The target was the NO VEIN C-terminal domain-containing protein from Cyclobacterium, or possibly one domain of it. Its site joined a helix, strands and loops, with hydrophobic side chains lying beside polar groups.

Target sequence: MNDSTTNDFVNFELDGREKAIDFLNRLKFTNLASTVNPFDTFDLIGFSNKSEPCVIEVKTRNVNIDSYPDVLIEKHKFESLIQYTDLGFIPLYLCIYKDGIILFNLKNEKEKNLIVSPVDCPSTTVETKSITKKDCYFLKPSIKGTFKNETTNIT

Starting 66-residue minibinder: NLEEKIKSIQEAFQRAYERGEKKAEESGDEDEELKEQIKLAEKWMKRLNKKASKKGYKVFKFKKKQ

Folding the sequences together gives this model.
Amino acid sequence: MNDSTTNDFVNFELDGREKAIDFLNRLKFTNLASTVNPFDTFDLIGFSNKSEPCVIEVKTRNVNIDSYPDVLIEKHKFESLIQYTDLGFIPLYLCIYKDGIILFNLKNEKEKNLIVSPVDCPSTTVETKSITKKDCYFLKPSIKGTFKNETTNIT
Amino acid sequence: NLEEKIKSIQEAFQRAYERGEKKAEESGDEDEELKEQIKLAEKWMKRLNKKASKKGYKVFKFKKKQ
């Protein structure tokens, strides 16, 4: 299989990764690097401004921050990311919205009483009309973890 | 599994290390903040290798620039 076909999927994910890297640099993260393994549950690794090691999952949302009161994460992804705490890493969930970014520390979220809720989702196969229920957590954004873009219009 | 997660982190650290060495080469090795970042990555790789060794997994060493 030629790499050009994989570039379409990587280009989408890489675009989100570049936005995430720019944002994390502004938060004084260091040593940022991308994983190349498509089966990894994180997109980036780095160190916080307190020199804490982090694994970062990046998710792009095609909505504004205030479009929904909570932020969805699939249970299996949450649980996979939280396992990095066994290695001394802080798992971060970085959601890119049209008008900003919401950043979650999943180690802190795990300490809350999270409730699993089944959510109707499209199938991950080519059969996009089929609906399957996936177990999910709904994370409540905090003021400190929410970063809205400046009001400088680019229109 | 844990072994795969360790390998994924090791590979990501290698990329961070390579990028750091490239920047140090471009800046003439005078960037003290960059030196601290490289030391931090090496410190955590050493800790990760220690965990891997205790579990019988392969220990990773950074691939140095020639």

The binder's first helix lay along target F42, I45, Y84 and F89 and reached the loop around N31. Its second helix met target F47, P53 and L87. All structures and binding outcomes described here were computed, not measured.

The first design carried L40M, and the modelled interface deteriorated. Binder L40 had rested against target F47 and S51, whereas the variant could not be placed reliably. Flexible methionine may have filled this spot less well than branched leucine.

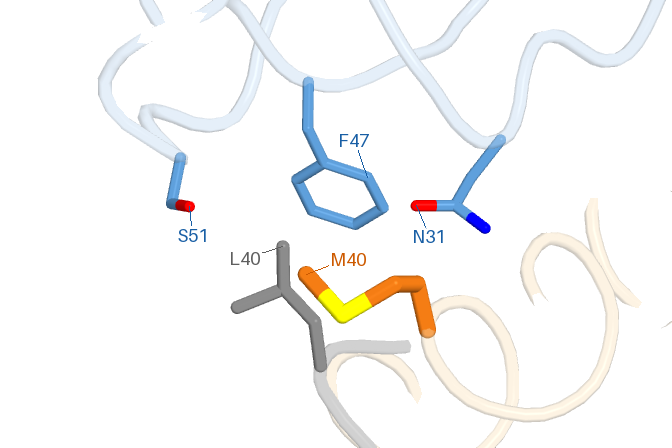
L40M near target N31, F47 and S51, with the old side chain gray, the new one orange and target residues blue. The close-ups each come from a single predicted structure, whose polar contacts are dashed; the text follows the consensus of the predictions, so the two can differ.

With I6L, I9F and Q37R together, the modelled interface deteriorated. Binder I6 had touched target L87, I9 had met I45, Y84 and F89, and Q37 had made a backbone hydrogen bond to N31. No dependable pose emerged, and no single substitution could be blamed.

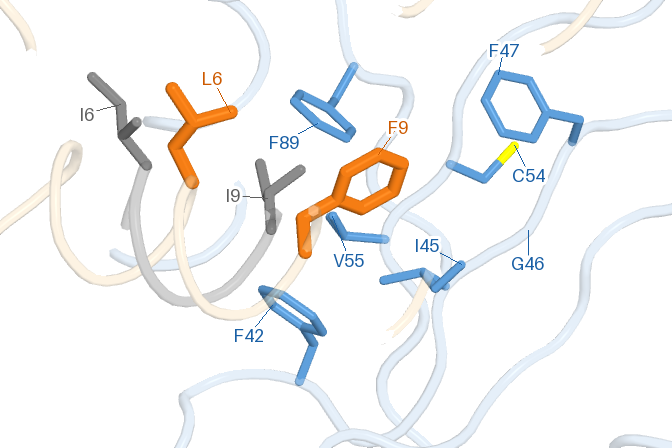
I9F and I6L with target F42, I45, F47 and F89.

R19K left the modelled interface essentially unchanged, and was not kept. Arginine had hydrogen-bonded to the backbone of target L32, while lysine only grazed L32 and A33. That bond apparently contributed little.

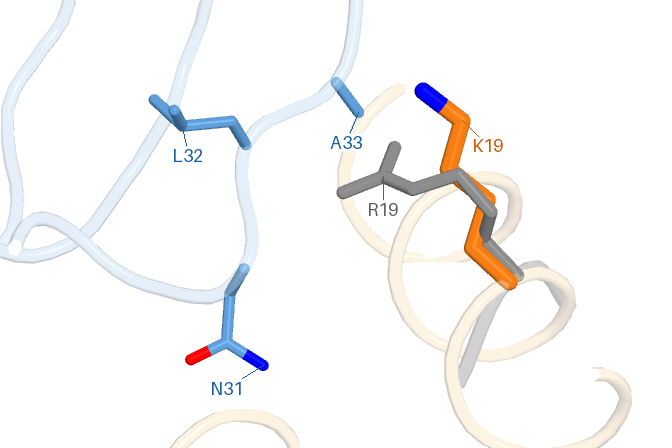
R19K beside target N31, L32 and A33.

The modelled interface deteriorated under L2T, F13K and I38L. Binder L2 had contacted target L87, F13 had covered I45, F47 and F89, and I38 had brushed N31. The new pose was uncertain. Burying a charged lysine was a plausible cost, though it was not tested alone.

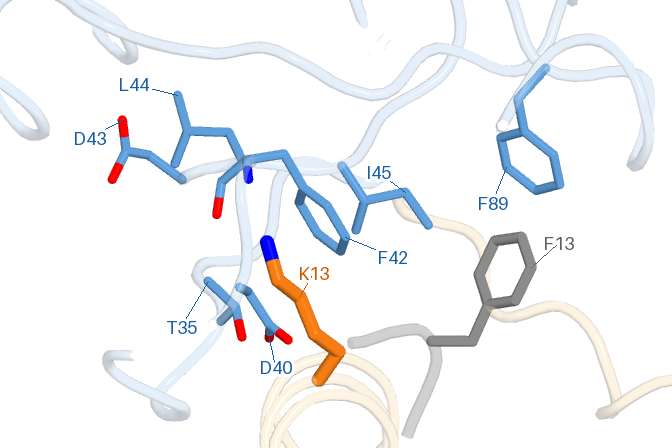
F13K, overlaid on the earlier design's pose, with target F42, I45 and F89.

I9L improved the modelled interface greatly and became the running best. Leucine kept target Y84 and F89 but exchanged I45 for F42, while binder W44 gained F89 and L48 lost target L87. Since the two side chains are isomers, shape probably mattered: leucine branches farther from the backbone and generally suits helices better.

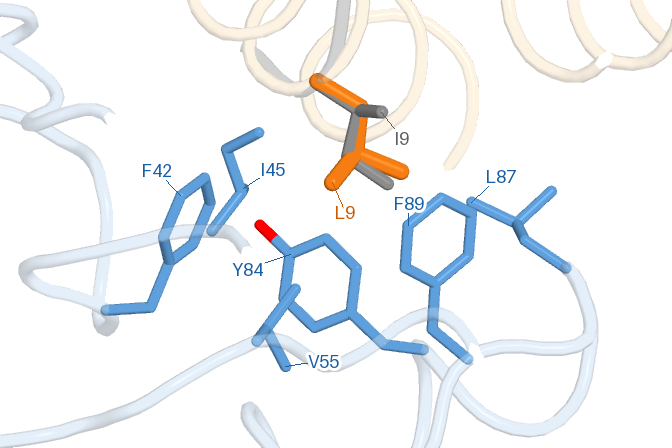
I9L among target F42, I45, Y84 and F89.

Combining I6L, L9E and R15E made the modelled interface deteriorate sharply. No trustworthy pose remained. Binder I6 had met target L87 and R15 had met V36, but the likeliest problem was a carboxylate replacing L9 among the target's aromatic rings, where shedding water would be costly.

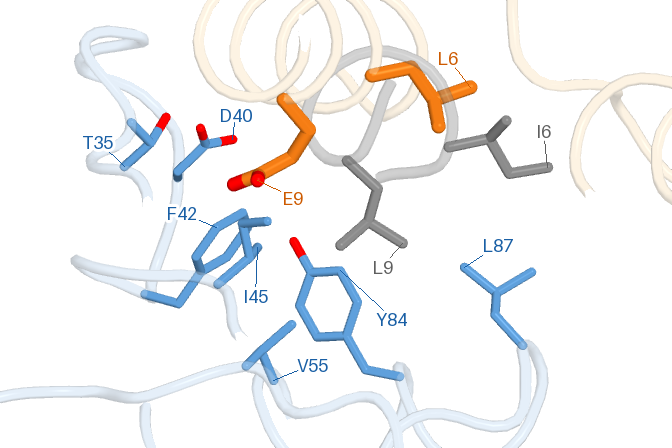
L9E and I6L, overlaid on the earlier design's pose, with target F42, Y84 and L87.

K5T, R15Y and W44M also caused a large deterioration of the modelled interface. Binder K5 had hydrogen-bonded to target S80, R15 had touched V36, and W44 had spanned F47, P53 and F89. Losing the broad indole ring may have hurt, but without a reliable pose the cause stayed open.

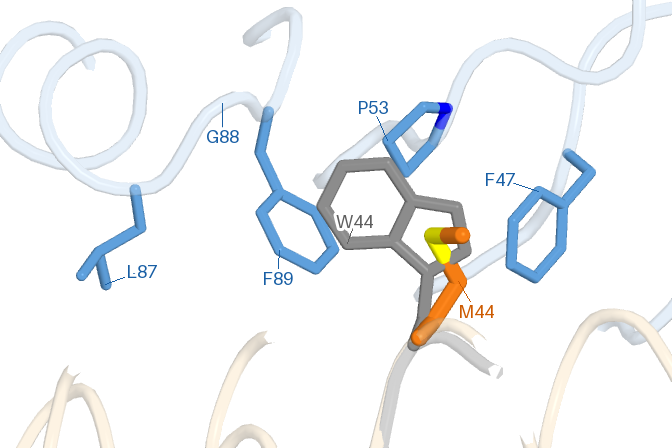
W44M, overlaid on the earlier design's pose, with target F47, P53 and F89.

In the design bearing L9E, I38V and L40M, the modelled interface deteriorated severely. Its placement was uncertain. It again put charge against target F42, Y84 and F89, and repeated the methionine that had been unfavorable alone, so either could have contributed.

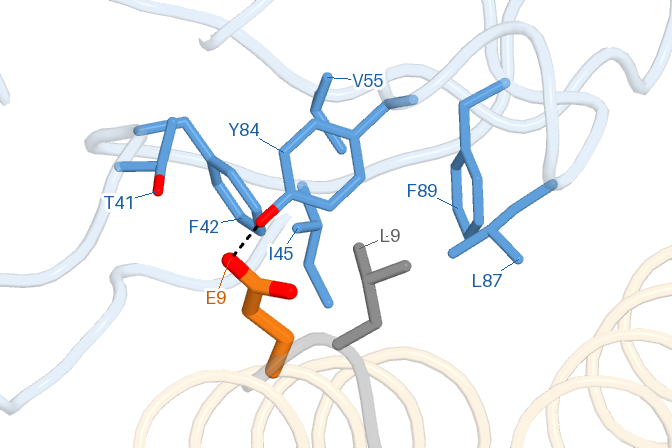
L9E with target F42, Y84 and F89.

After L9V and R19S, the modelled interface deteriorated. Valine kept leucine's partners and added target I45, while serine lost the bond to L32. Binder R15 also lost target V36, and W44 lost F89. Valine, branched like the original isoleucine, may have fitted less snugly, although the two substitutions were not separated.

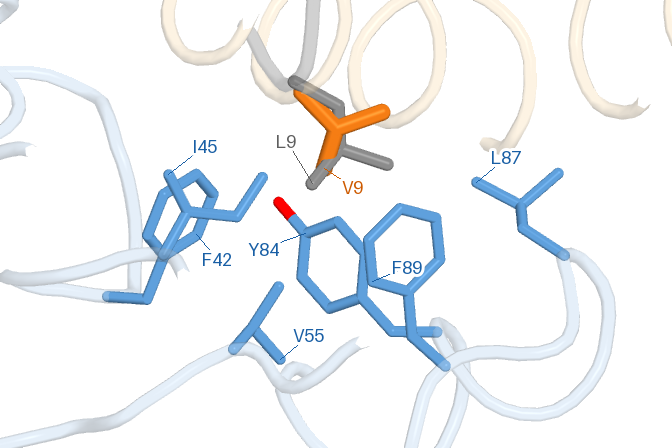
L9V among target F42, I45, Y84 and F89.

The pair K5L and S8T made the modelled interface deteriorate greatly. Leucine still lay against target Q83 and Y84, and threonine against F42, but the hydrogen bonds from binder K5 to target S80 and from binder S8 to target D40 vanished. Hydrophobic contact apparently did not make up for the combined loss.

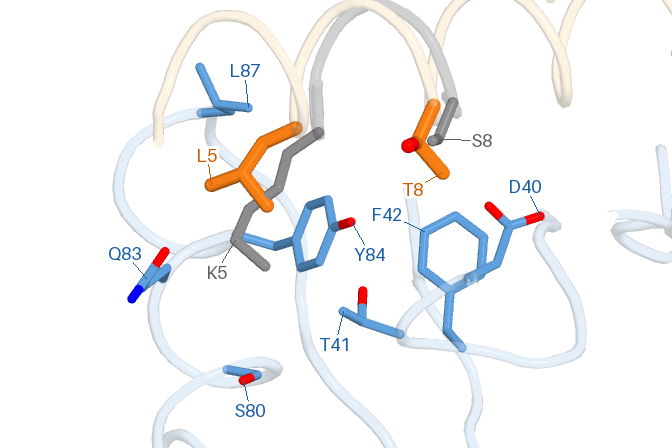
K5L and S8T with target D40, F42, S80, Q83 and Y84.

With L40V alone, the modelled interface deteriorated. The shorter valine held target F47 but no longer reached S51, and binder L48 lost target F89. Together with the methionine result, this suggested that both leucine's reach and its shape mattered.

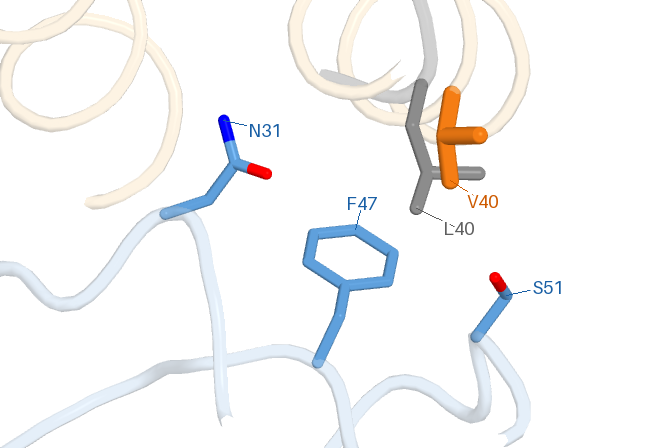
L40V near target N31, F47 and S51.

K51N produced a steep deterioration in the modelled interface. Lysine had leaned on target L87, which asparagine scarcely reached. Binder A16 also lost target N31, and L48 lost F89. Lysine's long hydrocarbon stem probably served as a hydrophobic contact, and its charge may have suited nearby target D86.

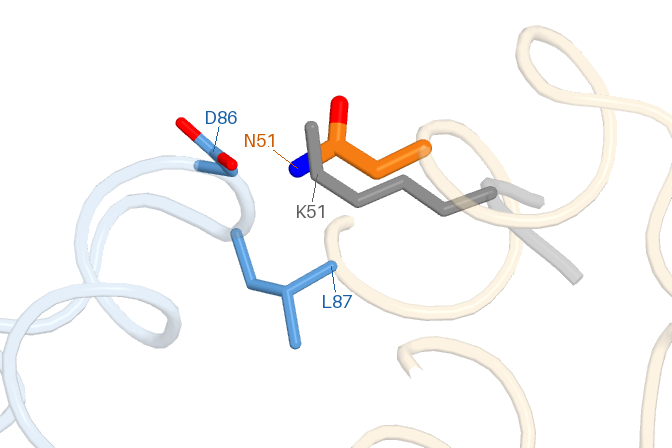
K51N beside target D86 and L87.

When S8R, Q37N and L48Y were combined, the modelled interface deteriorated greatly. The original residues had contacted target D40 and F42, T30 and N31, and F89, respectively. Arginine and tyrosine may have crowded the interface, but no credible pose was available to show it.

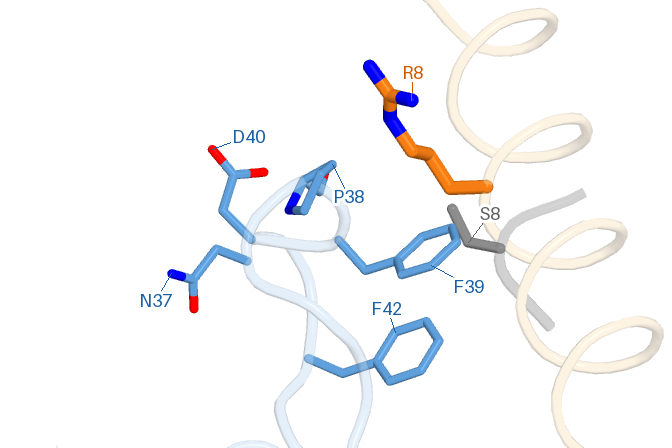
S8R near target N37, D40 and F42.

K5R with V59T improved the modelled interface, giving a new running best. Arginine hydrogen-bonded to target Q83 in place of S80 and still lay against Y84. Binder L9 gained target L87, and R15 bonded to the backbone of target T35. Binder position 59 made no lasting contact before or after, so arginine was the likelier, though unproven, contributor.

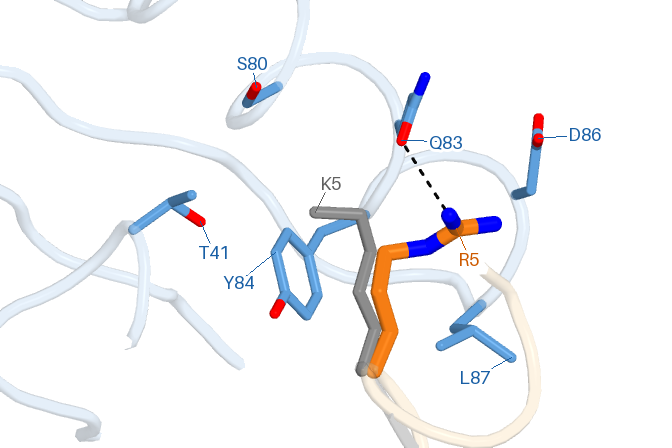
K5R with target S80, Q83 and Y84.

Under S8N and Q37R, the modelled interface deteriorated substantially. Asparagine touched target D40 but lost serine's hydrogen bond to it and the contact with F42. Arginine kept target T30 but lost the backbone bond to N31, and binder R15 released target T35. These polar losses could together explain the decline.

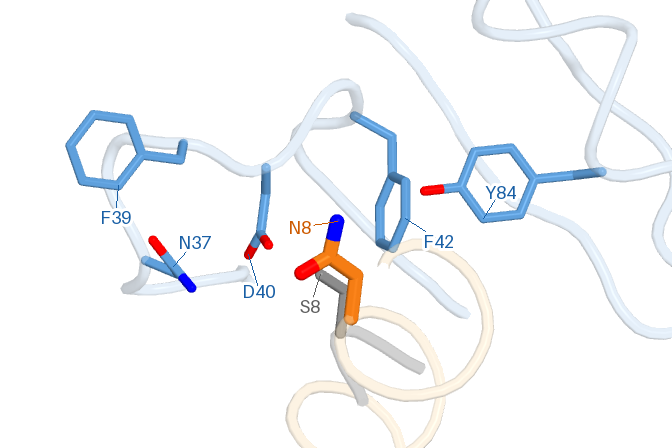
S8N near target D40, F42 and Y84.

The modelled interface improved with E11R, F13L and F62L, and all were carried forward. Binder E11 had only skimmed target V36, whereas arginine formed a salt bridge with D40. Leucine at 13 kept target I45 and F47 but gave up F89, and binder A12 gained F42. Position 62 had no stable target contact. Charge complementarity offered an explanation, though E11R was never isolated.

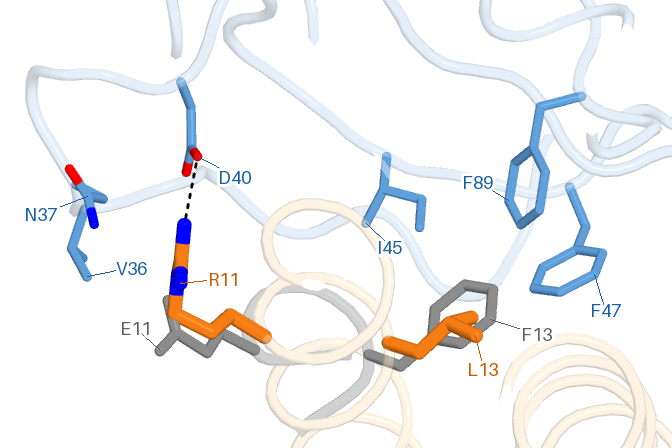
F13L and E11R with target D40, I45, F47 and F89.

R5F, I38A, A41V and L48V together improved the modelled interface, and this design became the running best. Phenylalanine retained target Q83 and Y84 without a hydrogen bond, suggesting that a broad ring could replace polar bonding here. Binder V41 reached target N31, which A38 only brushed, and V48 kept F89 but lost L87. Credit could not be divided among the substitutions.

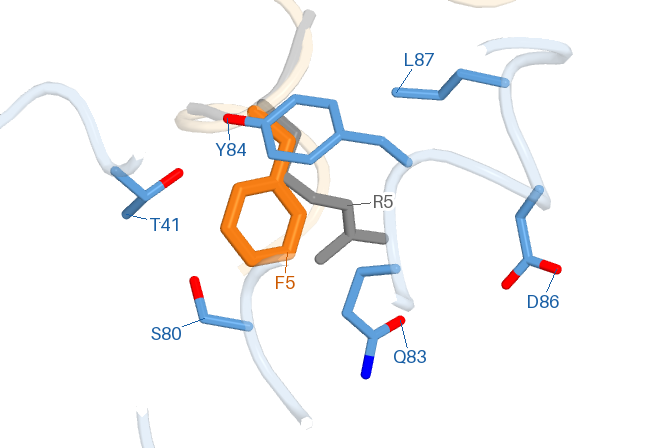
R5F beside target Q83, Y84 and L87.

S8Q made no appreciable difference to the modelled interface, so serine stayed. Glutamine traded the hydrogen bond to target D40 for bonds to T41 and Y84, while keeping F42. However, binder E4 came close to the like-charged target D40, and binder R11 lost target N37, perhaps cancelling the gains.

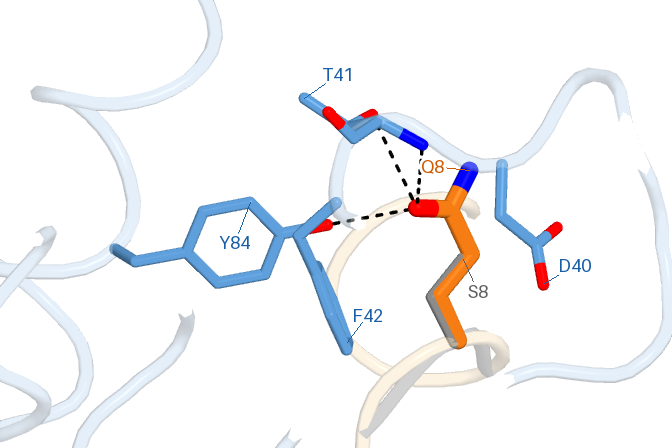
S8Q with target D40, T41, F42 and Y84.

The best design overall carried K5F, I9L, E11R, F13L, I38A, A41V, L48V, V59T and F62L relative to the start. Its interface was confidently modelled, and its predicted binding was far better.

Final sequence: NLEEFIKSLQRALQRAYERGEKKAEESGDEDEELKEQAKLVEKWMKRVNKKASKKGYKTFKLKKKQ

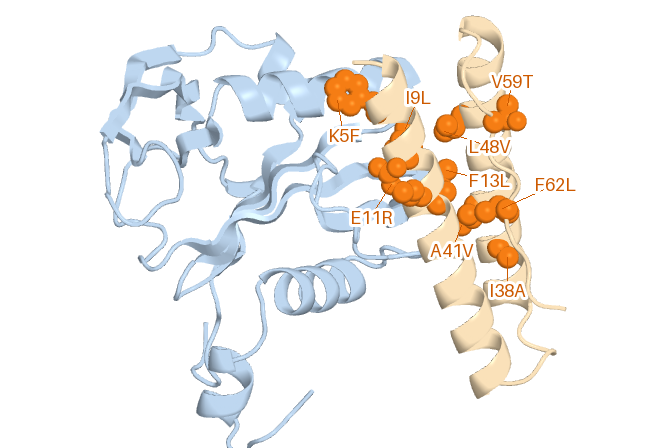
The final complex, with the target pale blue, the binder pale orange and side chains differing from the start as orange spheres.

Overall, the predictions favored a well-fitted hydrophobic core with a polar rim. The clearest preferences were binder L9 among target F42, Y84, L87 and F89, binder L40 against target F47 and S51, and the long binder K51 beside target L87. Binder L13 and W44 completed the core around target F47, though neither was tested alone.

At the rim, the favored designs placed arginine or phenylalanine at binder position 5 against target Q83 and Y84, and a positive charge at 11 near target D40. They kept a hydrogen-bonding serine at 8, where glutamine did about as well, and glutamine at 37 by target N31. The predictions argued against methionine or valine at 40 and asparagine at 51. Less directly, they disfavored charge at core positions 9 and 13, and giving up hydrogen bonds at position 8 without replacing them.